Engineer: What surface of the target does the binder cover?

Analyst: An exposed strand edge and the neighbouring helices of an AAA family ATPase from Lactiplantibacillus. Every structure and binding effect here is predicted by computer, with none measured at the bench.

Engineer: The target sequence is MSNIKEAIRQINGSLPAGNNGSKVILFKTLARTNSEQTIIANLALMYARAGEKVLVLDTDFSSNAFKQAFGLKTKLGLSDYLSGGSSNVTGIIQAVSGENISIVCSGTLPVEDTAYLLGDPKMMSFMEKTNDKYDRVLINTAAYAANSSDEYLLEHADGVVIVQDLKAIKKMQMFSLLSMLDKRNAKVLGYISAKK

The starting design, a 79-residue minibinder, is MEILSIGVFVRVNGKWLDVRIEVTVDEETNKILKEEQGVFSDEPATEEEKKKAREISAKAMKAGRKILEILASLGNKYQ

How do they fit together?

Analyst: The binder's first strand pairs with the target's through backbone hydrogen bonds, I3 to K195, S5 to S193 and G7 to Y191. Its helix lies against the target's I11, N42 and M46. Each step makes replacements in the incumbent, the best design so far, and is compared with it.

Engineer: What does N76Y+K77W+Y78V do?

Analyst: It is predicted to weaken binding. In the binder's tail, Y78 rests against the target's A41, L45, A69 and F70, whereas the smaller valine only grazes T38. Y76 reaches the target's A194 and W77 removes a positive charge near its R49, but apparently neither compensates.

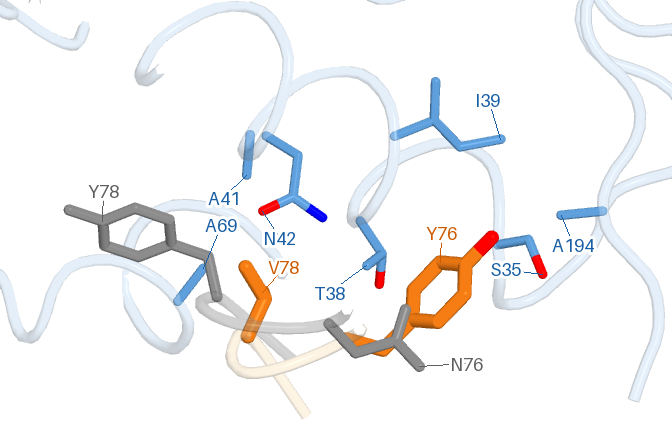
Y78V and N76Y near the target's T38, A41, A69 and A194, with old side chains gray, new ones orange and target residues blue. Here and below, any dashes link polar atoms that lie close in one sampled model; the text counts only contacts that most of the models share.

Engineer: And E2D+I6F+L71K?

Analyst: The complex is predicted to be greatly destabilized, with no reliable placement for the binder. Strand residue I6 and helix residue L71 both contact the target's I192 in the incumbent. A bulky ring or a charge could disrupt that greasy junction, while D2 shortens a side chain lying against the target's K196.

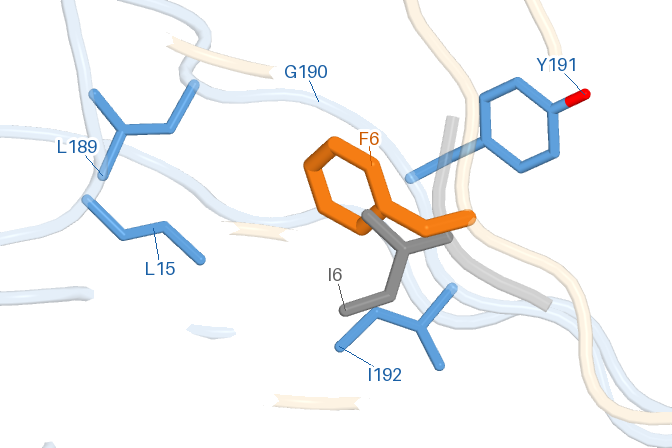
I6F beside the target's L15, Y191 and I192.

Engineer: How about L74R+Q79E?

Analyst: That pair is predicted to weaken binding sharply, leaving the docking uncertain. The helix's L74 sits against the target's N42, while terminal Q79 only brushes T38. Arginine may suit that close-packed spot poorly, though the two new charges can't be judged separately.

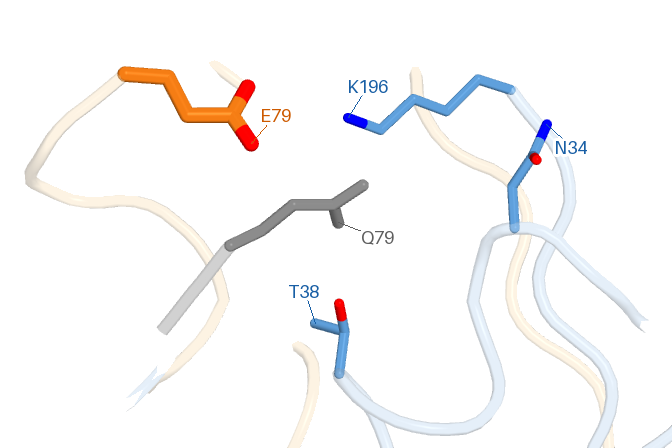
Q79E overlaid on the earlier design's pose, near the target's N34, T38 and K196.

Engineer: What happens with I6V+F9E+A63L?

Analyst: They are predicted to destabilize the complex severely, and no trustworthy arrangement emerges. F9, on the first strand, normally nestles among the target's M174, L178 and Y191, an oily setting unsuited to glutamate. The other replacements alter side chains facing the target's I192 and L15 and may contribute.

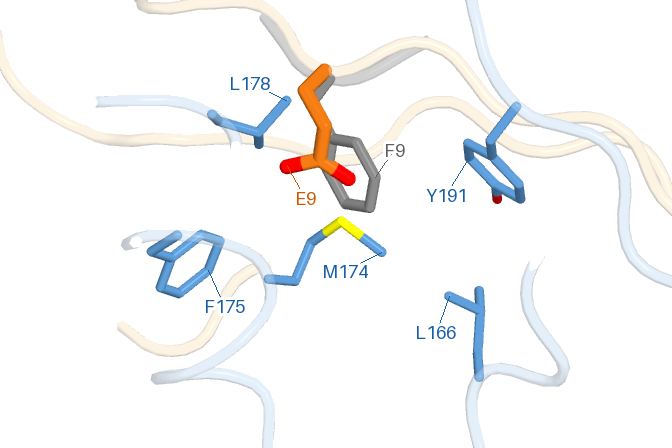
F9E overlaid on the earlier design's pose, among the target's M174, L178 and Y191.

Engineer: And G7A+F9Q+D42A?

Analyst: Binding is predicted to weaken greatly, again without a dependable structure. Glutamine puts a polar group in F9's hydrophobic site, A7 adds a methyl where the binder pairs with the target's Y191, and A42 cannot keep the loop's salt bridge to the target's K171. Any of these could matter.

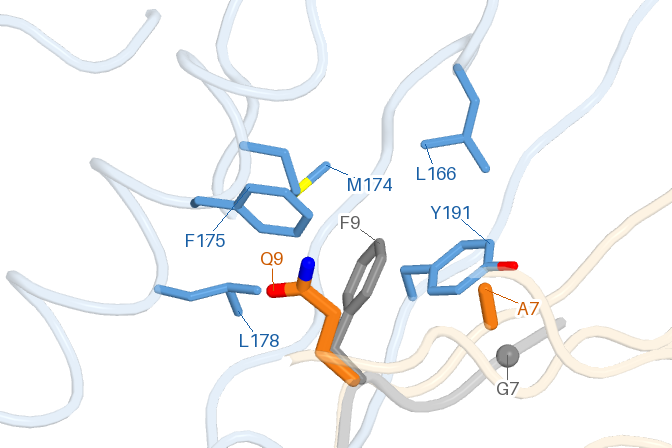
F9Q and G7A overlaid on the earlier design's pose, by the target's M174, L178 and Y191.

Engineer: What about L4M+I70A+L74F?

Analyst: Binding is predicted to stay about the same, so the incumbent stands. On the binder's helix, A70 keeps the target's M46 but gives up I4 and A7, while F74 extends from N42 to L45 and M46. Loss and gain may cancel. M4 meets the target's A194 as leucine does.

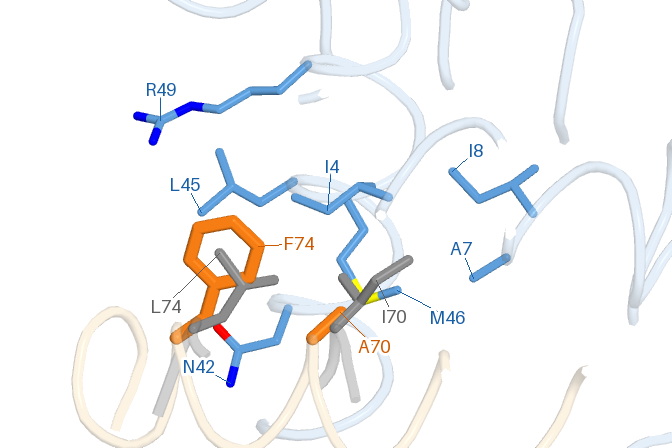
L74F and I70A facing the target's I4, A7, N42, L45 and M46.

Engineer: How does G7Y+F9I+R20I fare?

Analyst: It is predicted to destabilize the complex heavily, and the binder's position becomes unclear. The original residues all engage the target's Y191, with R20 hydrogen-bonding from the second strand. Isoleucine can't supply that bond or replicate F9's flat ring, and tyrosine may crowd the space above G7.

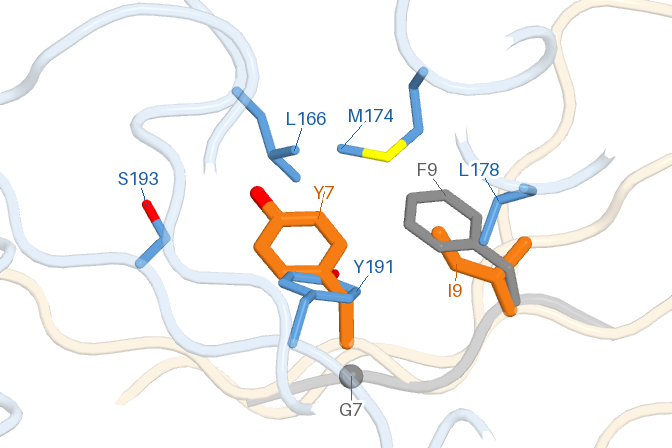
G7Y and F9I overlaid on the earlier design's pose, near the target's M174, Y191 and S193.

Engineer: And L4F+I70Y+Y78H?

Analyst: The complex is predicted to be about as stable as before, so nothing carries forward. F4 retains the target's A194. Y70 trades the target's I4 and A7 for packing and a hydrogen bond to the backbone at N42. That may offset H78 having no lasting contact and G75 losing its own bond to N42.

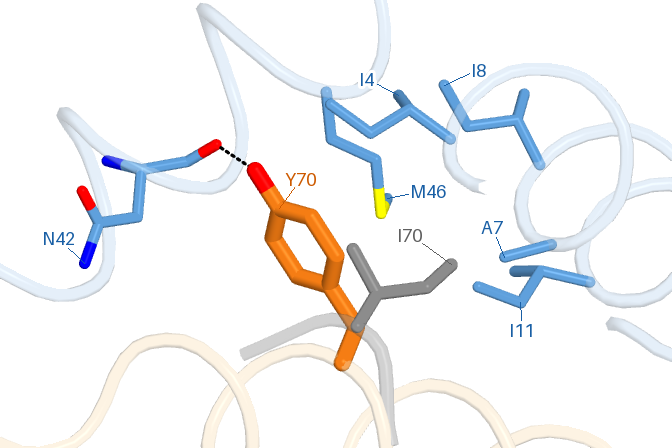
I70Y among the target's I4, A7, N42 and M46.

Engineer: What comes of E2L+G75L?

Analyst: It is predicted to strengthen binding, and becomes the incumbent. The contacts explain little. E2's packing against the target's K196 and G75's hydrogen bond to N42 give way to glancing touches. Elsewhere, the binder's K59 gains the target's S14, and L74 shifts from N42 to M46. Leucine favors a helix more than glycine does, which might help at position 75.

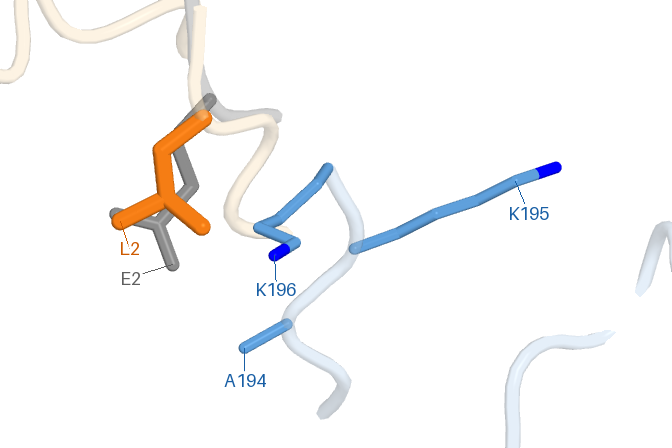
E2L near the target's A194, K195 and K196.

Engineer: From there, G7W+F9V+Y78L?

Analyst: Binding is predicted to weaken drastically, with no convincing fit. Tryptophan adds bulk at the strand pairing, while valine offers less surface to the target's M174 and L178. Leucine also removes the ring of Y78, which now contacts the target's N42 too. The blame can't be divided.

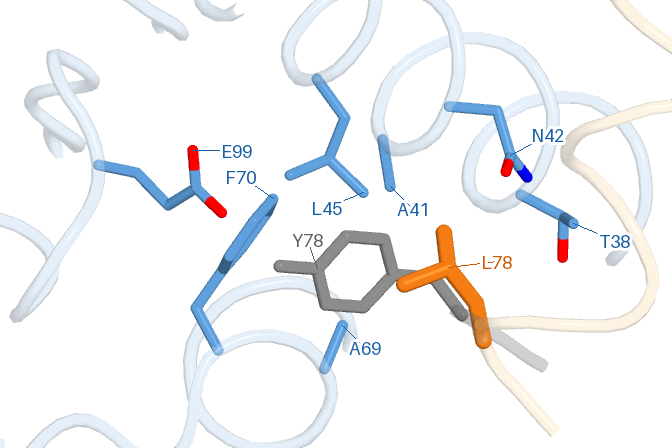
Y78L by the target's A41, N42, L45 and F70.

Engineer: What about I3E+D42W+I67Y?

Analyst: This is predicted to destabilize the complex. E3 keeps the backbone bond to the target's K195. W42 spreads over the target's L166, K171 and M174 but forfeits the salt bridge. On the helix, Y67 reaches beyond the target's I11 to L43 and M46, as the binder's L71 loses L43. The added packing apparently doesn't repay the losses.

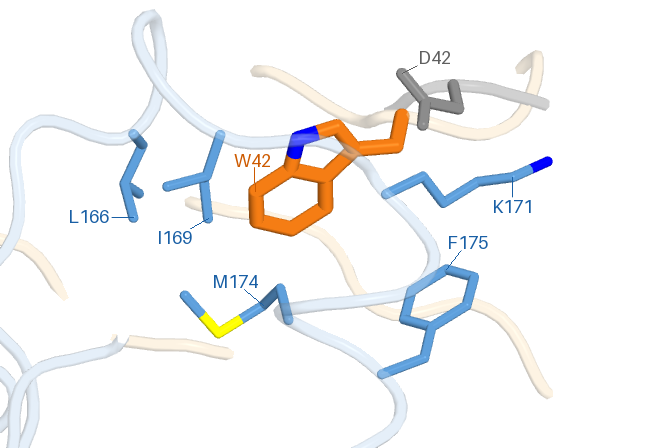
D42W beside the target's L166, K171 and M174.

Engineer: And S5Q+Y78I?

Analyst: Together they are predicted to weaken binding. I78 holds the target's A41, N42 and L45 but loses A69, F70 and the backbone bond to N42. Q5 preserves the strand pairing and reaches the target's L166, yet the binder's F9 slips off M174 and L178, and W16 off F175. Losing aromatic packing at both ends is a plausible cause.

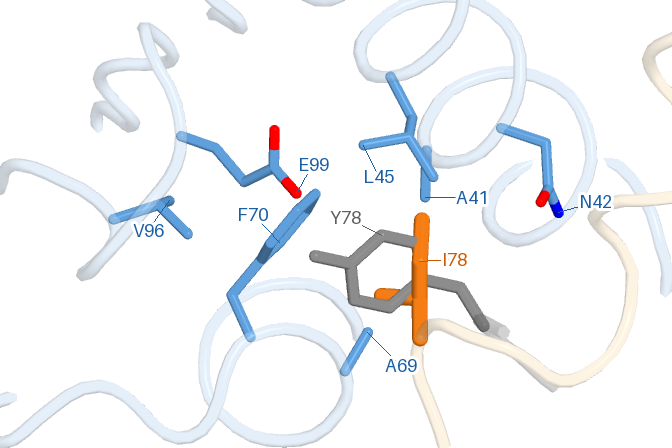
Y78I near the target's A41, L45, A69 and F70.

Engineer: How about V39T+I70V+N76A?

Analyst: The complex is predicted to be destabilized. Binder positions 39 and 76 make no persistent target contact before or after, and V70 still meets the target's M46. The effect may be indirect, since in the tail K77 leaves the target's L45 and Y78 leaves A41.

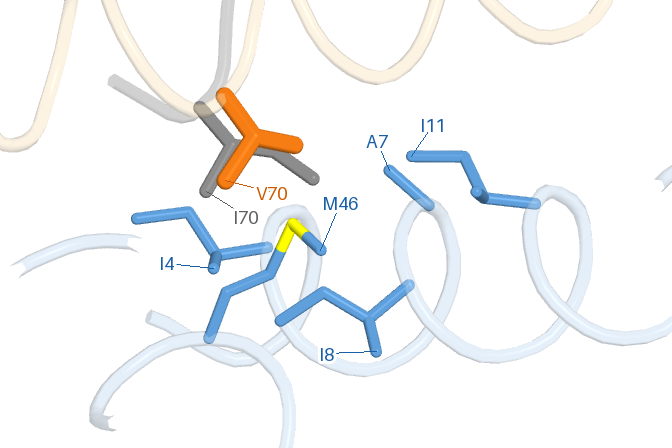
I70V facing the target's I4, A7, I11 and M46.

Engineer: What does S5A+I6V+E22Y do?

Analyst: It is predicted to weaken binding greatly, which the contacts don't account for. A5 stays bonded to the target's S193 and adds L166, and V6 still meets I192. On the second strand, Y22 loses only glutamate's faint touch with the target's K167.

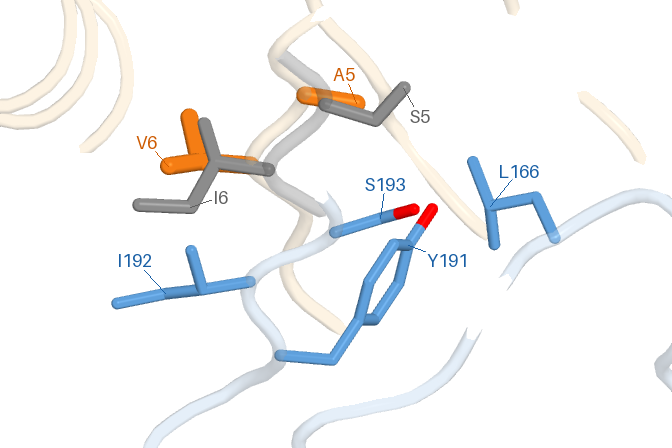
S5A and I6V along the target's L166, Y191, I192 and S193.

Engineer: And D42P+Y78R?

Analyst: Those are predicted to destabilize the complex. Proline still touches the target's K171 but has no charge to pair with it. R78 leaves the largely nonpolar patch around the target's L45 and F70, and the binder's K77 loses L45 too. Both ends of the interface seem less well held.

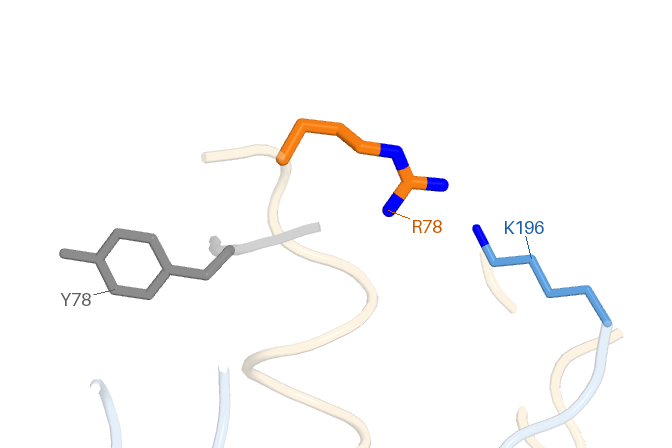
Y78R near the target's K196, with the old binder overlaid on the new pose.

Engineer: What about I6A+G64W+Q79N?

Analyst: It is predicted to strengthen binding greatly, and takes over as incumbent. Helix residue G64 has no stable target contact, whereas W64 settles among the target's L15, V161, L189, G190 and I192 and hydrogen-bonds to L189's backbone. A6 keeps the target's I192, which the binder's L68 now reaches too, and N79 remains peripheral. Tryptophan filling a hydrophobic pocket looks the likeliest reason, perhaps with alanine making room, but no step separates them.

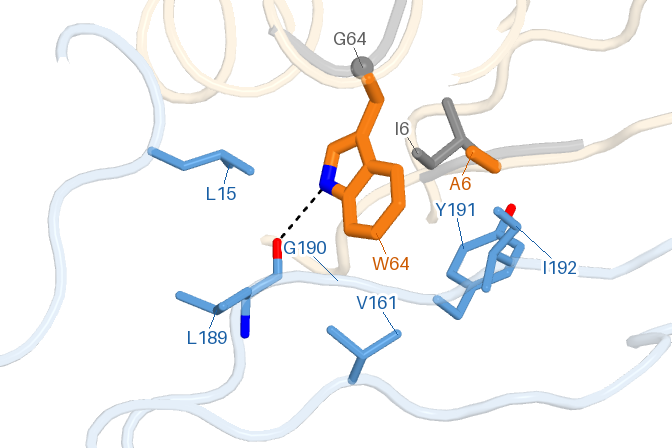
G64W and I6A among the target's L15, V161, L189, G190 and I192.

Engineer: On that design, A6V+K59E+L74Q?

Analyst: Binding is predicted to weaken. V6 only skims the target's I192, which the binder's L68 loses, and E59 lets go of S14. Q74 exchanges packing on the target's L45 and M46 for a hydrogen bond to N42's backbone, probably a poor trade beside nonpolar residues.

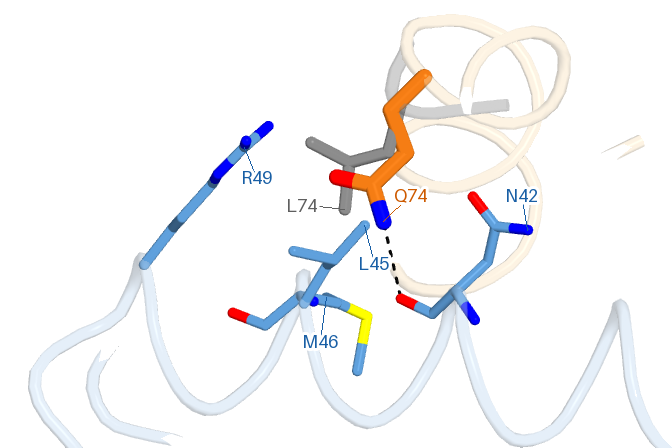
L74Q by the target's N42, L45, M46 and R49.

Engineer: And A6L+S73E?

Analyst: The pair is predicted to destabilize the complex greatly. L6 still touches the target's I192, and helix position 73 stays clear of the target. However, the binder's K59, A63 and K66 lose the target's S14, I11 and A7 respectively, as other contacts form. Leucine may crowd W64 and shift the helix, though that is an inference.

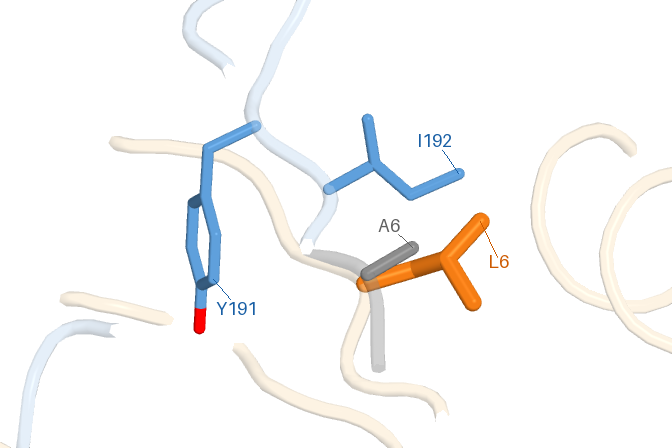
A6L against the target's Y191 and I192.

Engineer: Which design comes out best?

Analyst: The one carrying E2L+G75L and I6A+G64W+Q79N. It is predicted to bind far more strongly than the start, with a confidently modelled interface.

Its sequence is MLILSAGVFVRVNGKWLDVRIEVTVDEETNKILKEEQGVFSDEPATEEEKKKAREISAKAMKAWRKILEILASLLNKYN

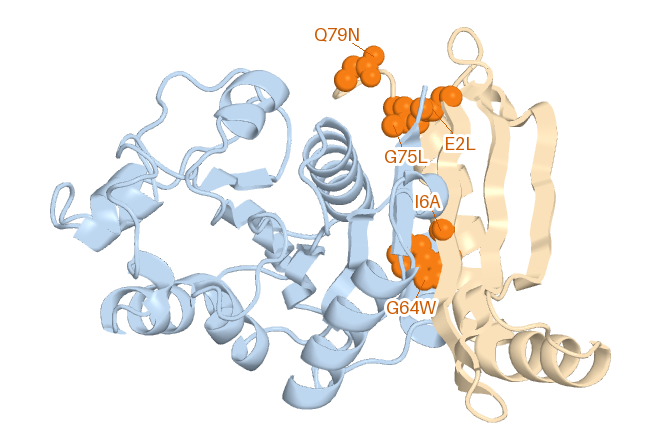
The final complex, with the target pale blue, the binder pale orange and side chains that differ from the start as orange spheres.

Engineer: So what does this target want from a binder?

Analyst: The predictions favor a strand paired through binder positions 3, 5 and 7, with glycine at 7 and phenylalanine at 9 against the target's Y191, M174 and L178. They favor tryptophan at 64 in the pocket by the target's L15 and I192, together with alanine at 6. Nonpolar side chains at binder positions 67, 71 and 74 suit the target's helices. Aspartate at 42 pairs with the target's K171, and tyrosine at 78 covers its L45 and F70, although one variant does without that tyrosine at no apparent cost.

They disfavor sets that replace the binder's G7 or F9, enlarge position 6 alongside W64, put polar or charged groups at 71 or 74, or remove the charge at 42. Since the replacements come in groups, these preferences remain inferences for any single position.